Designing a minibinder against a GCN5-related N-acetyltransferase

One glutamate stands out on this face of the target, a GCN5-related N-acetyltransferase from Pararhodospirillum, because a cluster of arginines from the starting binder converges on it. Nearby lie a hydrophobic patch and an exposed strand, which the 65-residue binder meets with two helices and an N-terminal loop. All structures and changes in binding here are computed, not measured.

Target: MSPPEILAVGGEAALVLAVLHEAAFAPRRERPWSAGEIRDLLLLPGVSALLAGQDPPLGMVMVQVTAGEAEILTLAVDPEARRCGVGGLMLDHALRLARHQGALTMLLEVAEDNPPALALYNSRDFTPRGRRPRYYSRDDGSTADALILGRCLRDLKG

Starting binder: MRYIDLSDLSPEDREELFLAFLISMLISLMKRHERASGRRRRRISRMIELVAAFIPRVLRARARR

Here is the predicted structure of the unmutated complex.
Amino acid sequence: MSPPEILAVGGEAALVLAVLHEAAFAPRRERPWSAGEIRDLLLLPGVSALLAGQDPPLGMVMVQVTAGEAEILTLAVDPEARRCGVGGLMLDHALRLARHQGALTMLLEVAEDNPPALALYNSRDFTPRGRRPRYYSRDDGSTADALILGRCLRDLKG
Amino acid sequence: MRYIDLSDLSPEDREELFLAFLISMLISLMKRHERASGRRRRRISRMIELVAAFIPRVLRARARR
């Protein structure tokens, strides 16, 4: 399968992005972001959204760059596409976008009980920087810690 | 950095692209709904309702161009 085109999108894509976010996060019992919330985030300074432009779209990432730091706000891959490399592709483009916009580091937060996401970030040279206890609340009442991961962007190729 | 710049597309062409994405997502969700049960089926039904409510509005707007 050919890799999808990566599209830089704005608020016109908010519903597409919200459907992807729900597909990725509702099975983890995490609250999905609405199209309205996504549109509002895209109005904030430094926020960008990328979409995997295949049929149907199967991945998205939102990133914010401020003052030389970048943060992945969300990375959502449709569960039926997880082993197709879409998550890695989206992350690679987010890293390049952030460096192009002047970021020296990329940070993110990920649930401690999300092994596929942890494996993806480790494969892209993210390393531990901290932990927030009981950061995620789930709809069954359980909680999970957030791991804070970071990566230097100076050595990024491309 | 390598990503597709959509600036060459008209607003109408961008709308058509995202309409096509919504239709393909709807078809995919309907197939998954047939295979799903319980909580997963209810989640997929909500996503189907969101997408399906939007498409007729977009199609009527397209017809005026």

That glutamate is target E80. Each step makes replacements in the binder and compares the result with the parent, the best design so far.

Step 1 is Y3V, in the N-terminal loop, where the tyrosine rests on target A8. Predicted affinity increases, and the replacement is kept. The valine touches target I6 and L50 as well as A8, while binder M1 reaches target D92 and H93. A compact, branched side chain probably fits this strand more snugly.

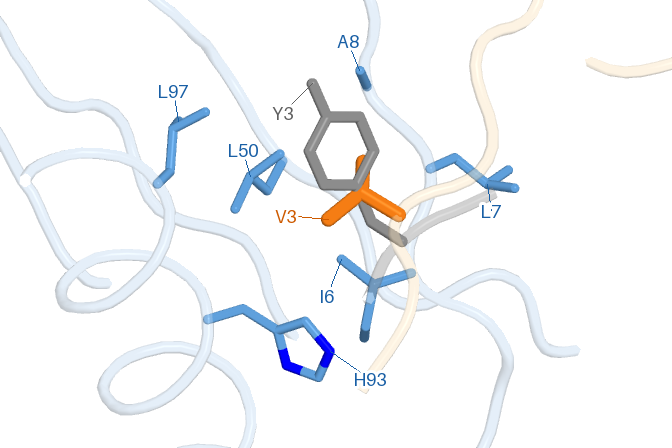
Y3V near target I6, A8 and L50, with the old side chain gray, the new one orange and target residues blue. Here and below, any dashes link polar atoms that lie close in one sampled model; the text counts only contacts that most of the models share.

Step 2 tries R32K in the first helix, where the arginine pairs with target D78 and leans on E80. The modelled interaction gets weaker, so the parent stays. Lysine keeps both contacts, leaving the loss without a clear explanation.

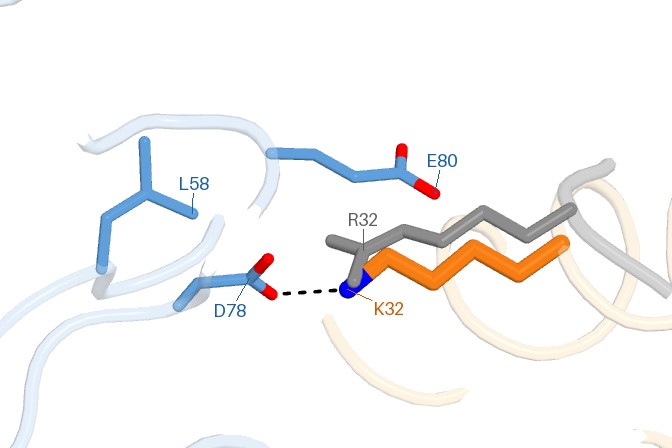
R32K beside target D78 and E80.

Step 3 combines F18I and S28D in the first helix. F18 covers target V9, E12 and A13, while S28 only grazes target P56. The pair outperforms the parent in silico and is carried forward. I18 gives up V9, and D28 settles on P56, though near the like-charged target D78. Binder L6 gains a backbone hydrogen bond to target A8. Better seating of the loop may be the benefit, but neither replacement can claim it alone.

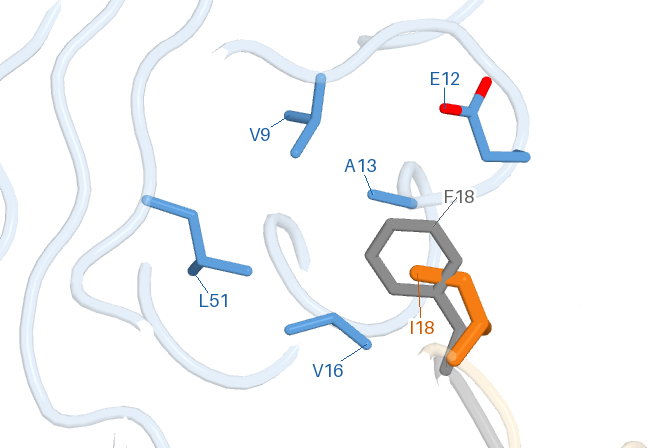
F18I with target V9, E12 and A13.

Step 4 brings M1L and M25W. M1 touches target D92, H93 and R96, and M25, in the first helix, lies among target V16, V19, L20 and P57. This variant is predicted to bind far worse and is dropped. L1 retains only R96. W25 keeps methionine's partners, but binder L22 loses target L15 and V16. The bulky ring may prop the helix away, although the replacements are not tested separately.

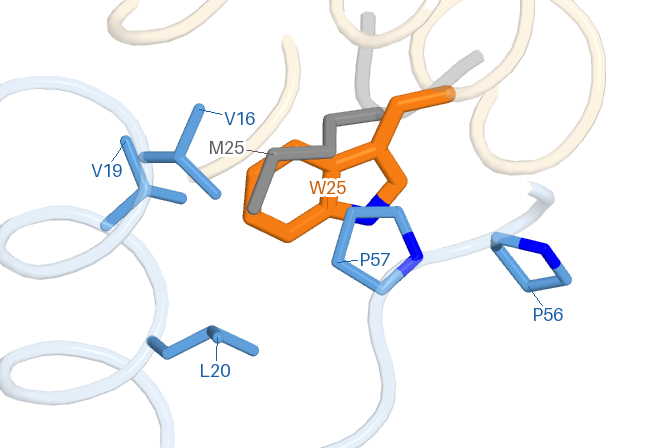
M25W among target V16, V19, L20 and P57.

Step 5 is I4V, at a loop residue that touches target E5 and L7 and forms backbone hydrogen bonds with I6 and A8. Predicted affinity holds about level, and the parent stands. Valine preserves all these contacts, suggesting that isoleucine's extra carbon adds little.

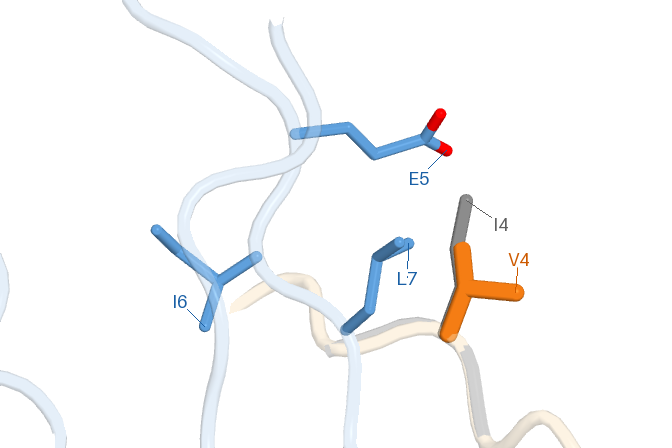
I4V along target E5, I6 and L7.

Step 6 joins M1H, K31R and R32K. M1 sits against target D92, H93 and R96, K31 has no stable partner, and R32 now pairs with both target D78 and E80. The trio is superior by the score and becomes the parent. H1 keeps only R96, R31 forms a salt bridge with E80, and K32 bridges to D78. Since R32K alone was unfavorable, R31 may compensate by taking over E80, though a role for H1 cannot be excluded.

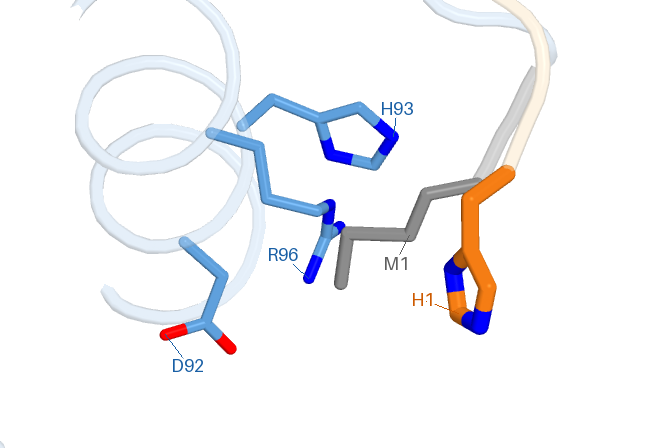
M1H near target D92, H93 and R96.

Step 7 makes F21V and R43M. F21, in the first helix, contacts target L7, L51, G53 and P57, and R43, in the second, lies on target E22, A26 and P27. The variant underperforms badly in silico and is discarded. No reliable binding arrangement emerges, so there are no new contacts to read. Disturbing both helices at once may be too much for this parent.

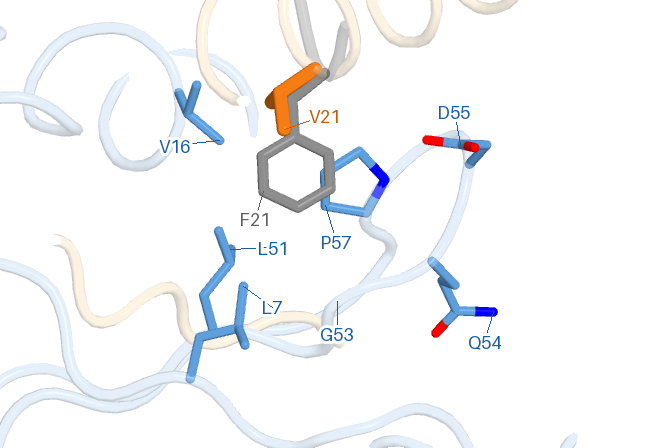
F21V drawn on the parent's pose, near target L7, L51, G53 and P57.

Step 8 pairs H1S with I27R. H1 touches target R96, while I27, in the first helix, makes no lasting contact. The modelled interaction is about as strong as before, and neither is adopted. S1 merely brushes target H93 and R96, and R27 brushes D55, so both positions appear peripheral.

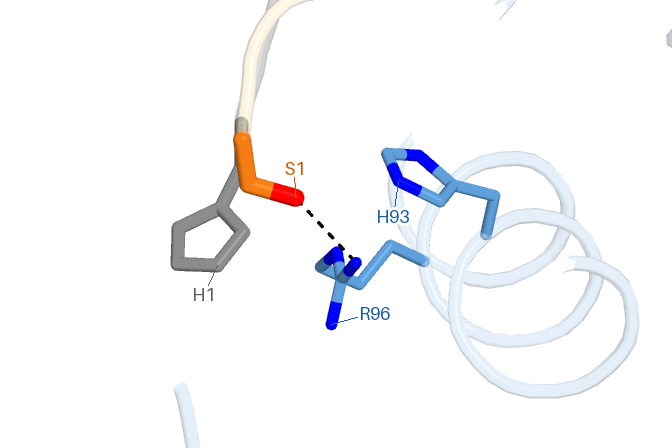
H1S beside target H93 and R96.

Step 9 places R43I and V51D in the second helix. R43 rests on target E22, A26 and P27, and V51 skims target L15 and V19. Predicted affinity decreases sharply, and the parent is retained. The complex cannot be modelled with confidence. A carboxylate facing hydrophobic residues could be costly, as could a β-branched residue in the helix.

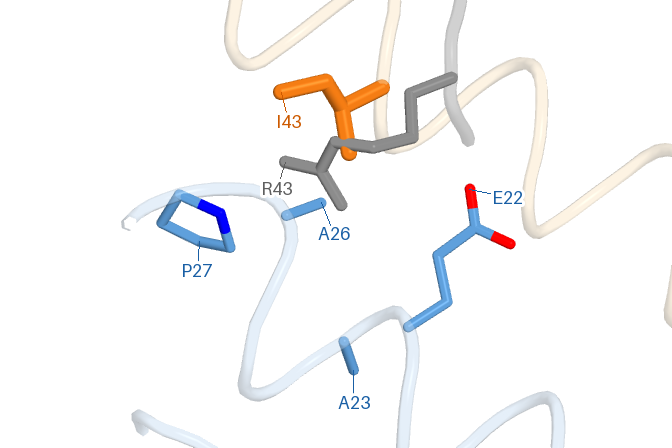
R43I with target E22, A26 and P27.

Step 10 is F54E, further along the second helix, where the ring lies on target L15. The design is predicted to bind better and takes over as parent. Glutamate still touches L15, and no new contact accounts for the gain. Perhaps the position is exposed enough to suit an acid, particularly in so arginine-rich a helix.

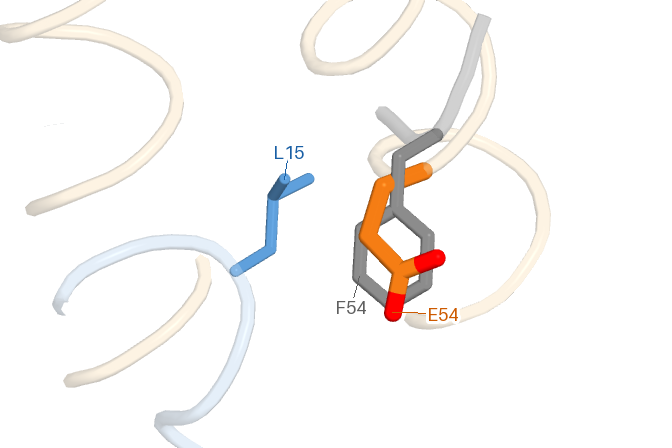
F54E next to target L15.

Step 11 tests R14L in the first helix, where the arginine lies against target E12. The modelled interaction gets much weaker, and R14 stays. Leucine finds no steady partner, the binder shifts, and binder L6 and I18 both lose E12. A long, positive side chain beside this acid seems to help hold the binder in register.

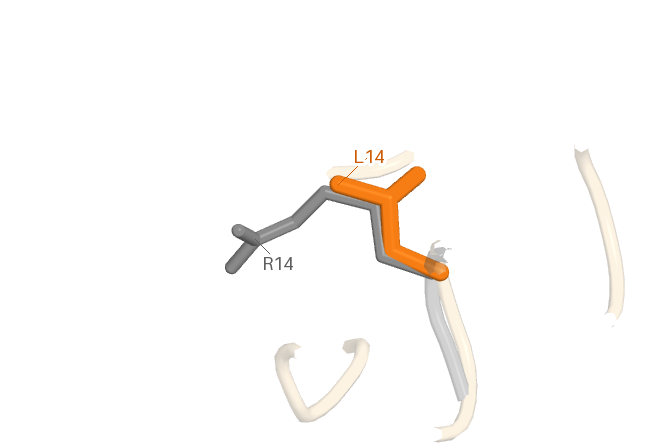
R14L, with the old binder laid onto the new pose and no target residue near enough to draw.

Step 12 combines L6M and M47R. L6, in the loop, touches target L7, V9 and E12 and hydrogen-bonds through its backbone to A8. M47, in the second helix, touches target V19 and E22. The pair is inferior by the score and is set aside. M6 loses E12, and R47 touches E22 without forming a salt bridge. Another positive charge beside binder R43 and R46 may be unwelcome, but the cause is not isolated.

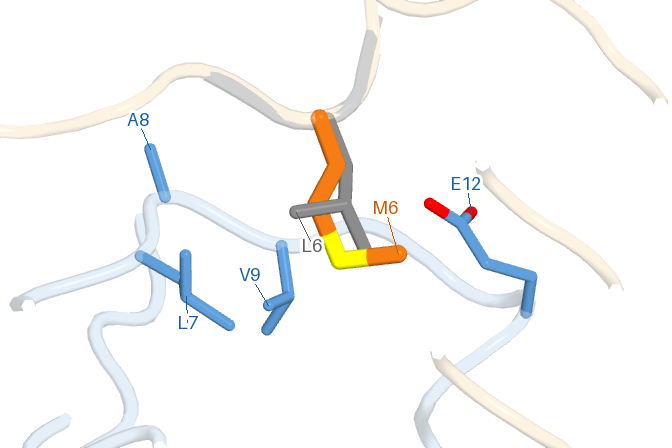
L6M against target L7, A8, V9 and E12.

Step 13 makes R14L, S24E and R43W. R14 lies on target E12, S24 of the first helix on target D55 and P56, and R43 now bridges to target E22 and touches A26. This design is predicted to bind much worse and is abandoned. It yields no trustworthy pose. R14L was damaging by itself and may suffice, although placing an acid beside D55 could add repulsion.

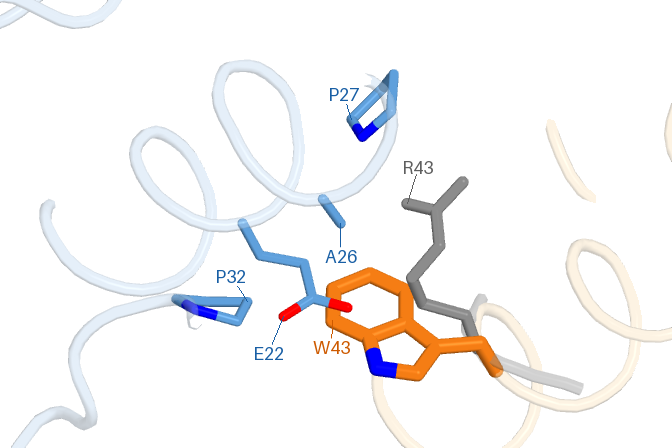
R43W drawn on the parent's pose, near target E22, A26 and P27.

Step 14 takes R43M alone, replacing the arginine that pairs with target E22 and touches A26. The variant ties with the parent in silico and is not kept. Methionine lies on A26 and P27, while binder R39 gains a hydrogen bond to the backbone of target A26. These contacts may offset the lost salt bridge, which is evidently dispensable in this parent.

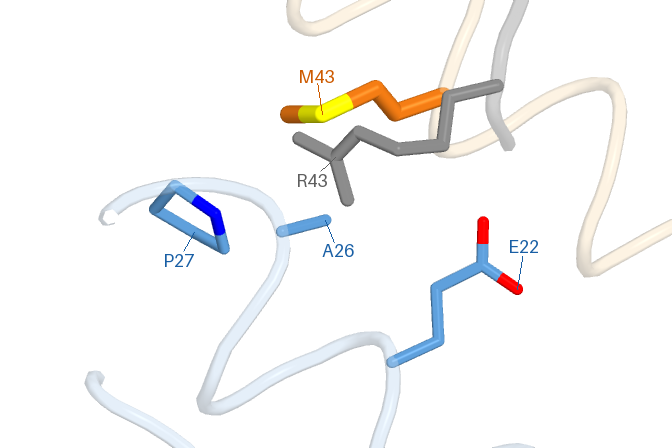
R43M with target E22, A26 and P27.

Step 15 shrinks first-helix residues with L17V and F21A. L17 grazes target L7, and F21 spans target L7, L51, G53 and P57. Predicted affinity scarcely moves, leaving the parent in place. V17 grazes L7 and Q54, A21 touches only P57, and binder S24 gains a hydrogen bond to the backbone of target Q54. The aromatic ring appears less important than its reach suggests.

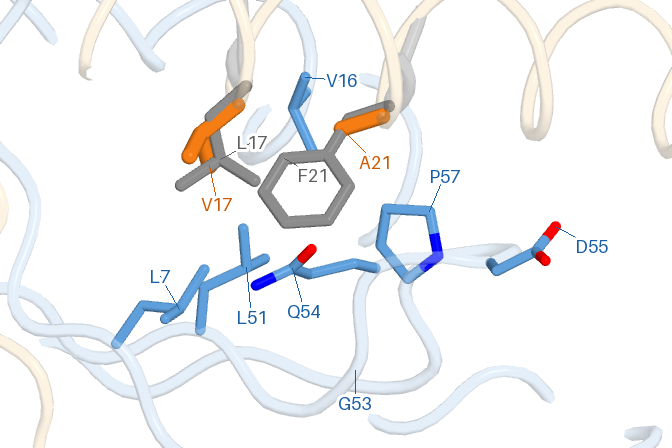
F21A and L17V near target L7, L51, Q54 and P57.

Step 16 introduces R2I and R14E. R2, in the loop, lightly touches target E5, I6 and H93, and R14 rests on target E12. By the score the variant is far inferior, and it goes no further. Neither new residue holds a contact, and the binder moves. The resemblance to R14L points to position 14, where glutamate could also repel E12, though R2I may contribute.

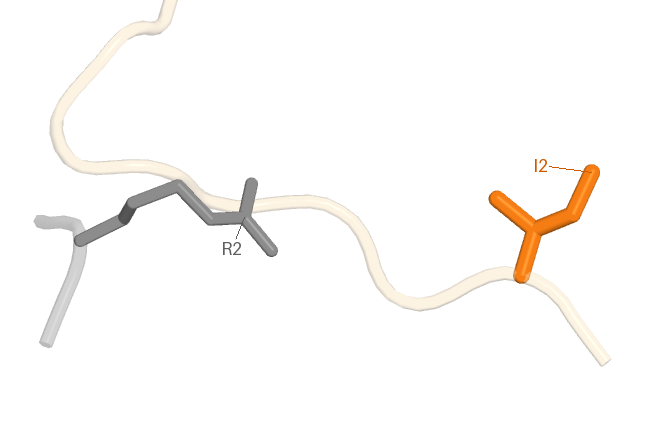
R2I, with the old binder laid onto the new pose and no target residue within drawing range.

Step 17 couples F21V with K32R. F21 contacts target L7, L51, G53 and P57, while K32 bridges to target D78 and leans on E80. Modelled binding is essentially unchanged, so the parent remains. V21 touches target V16, Q54 and P57. R32 regains its bridge to E80 as binder R31 loses its own, which suggests that the two can stand in for each other.

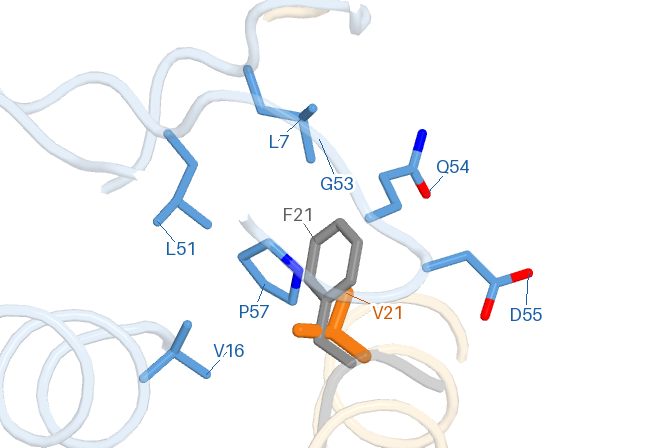
F21V among target L7, V16, Q54 and P57.

Step 18 pairs I18L with F21V. I18 touches target E12 and A13, and F21 again spans target L7, L51, G53 and P57. The design performs on a par with the parent in silico and is not adopted. L18 retains only E12, while V21 again meets V16, Q54 and P57. These modest aliphatic side chains both seem to be accommodated.

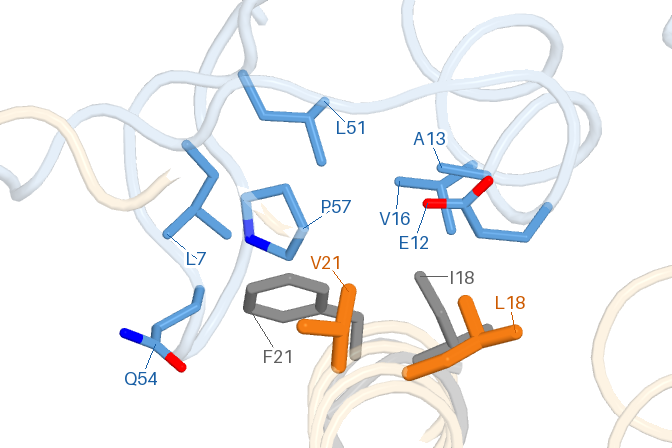
F21V and I18L near target E12, A13, V16 and P57.

Step 19 combines F21V with M47Q. F21 has the same partners as before, and M47 lies on target V19 and E22. Predicted affinity increases, and both are kept. V21 sits on V16, Q54 and P57, Q47 hydrogen-bonds to E22, and binder S24 hydrogen-bonds to target D55. Since F21V gave no gain in other pairings, a neutral amide suited to E22 is the likelier cause, though M47Q is never tested alone.

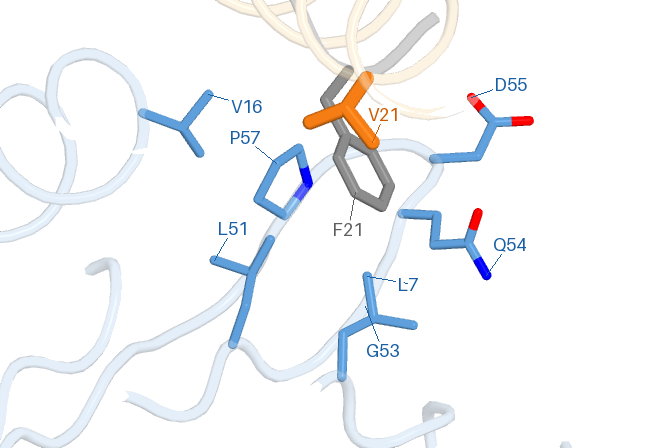
F21V with target V16, Q54, D55 and P57.

This last design is the best overall and is predicted to bind far better than the start. It carries M1H, Y3V, F18I, F21V, S28D, K31R, R32K, M47Q and F54E.

Final binder: HRVIDLSDLSPEDREELILAVLISMLIDLMRKHERASGRRRRRISRQIELVAAEIPRVLRARARR

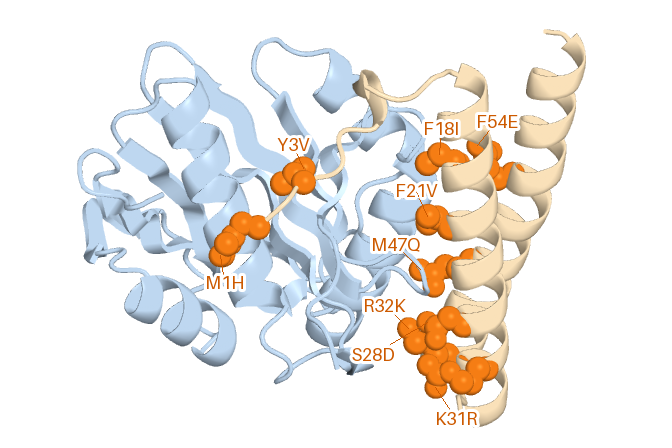
The final complex, with the target pale blue, the binder pale orange and side chains that differ from the start as orange spheres.

The predictions favor a binder whose loop lies along the target strand, with a small branched residue at position 3 and backbone hydrogen bonds from positions 4 and 6 to target I6 and A8. In the first helix they favor arginine at 14 against target E12, and aliphatic residues at 18, 21, 22 and 25 over the patch around target A13, V16, V19 and P57. Aromatic rings are unnecessary at 18 and 21.

Around that core, the favored design offers positive side chains at 31, 32 and 40 to target D78 and E80, arginine at 46 and glutamine at 47 to target E22, and glutamate at 54 beside target L15.

The clearest things to avoid are losing R14 and, less severely, making R32K without accompanying replacements. Tryptophan at 25, acids at 24 or 51 and arginine at 47 are suspect, but appear only in combinations. Context matters too: F21V and R43M fare badly together in one parent, yet each is tolerated without the other in a later one.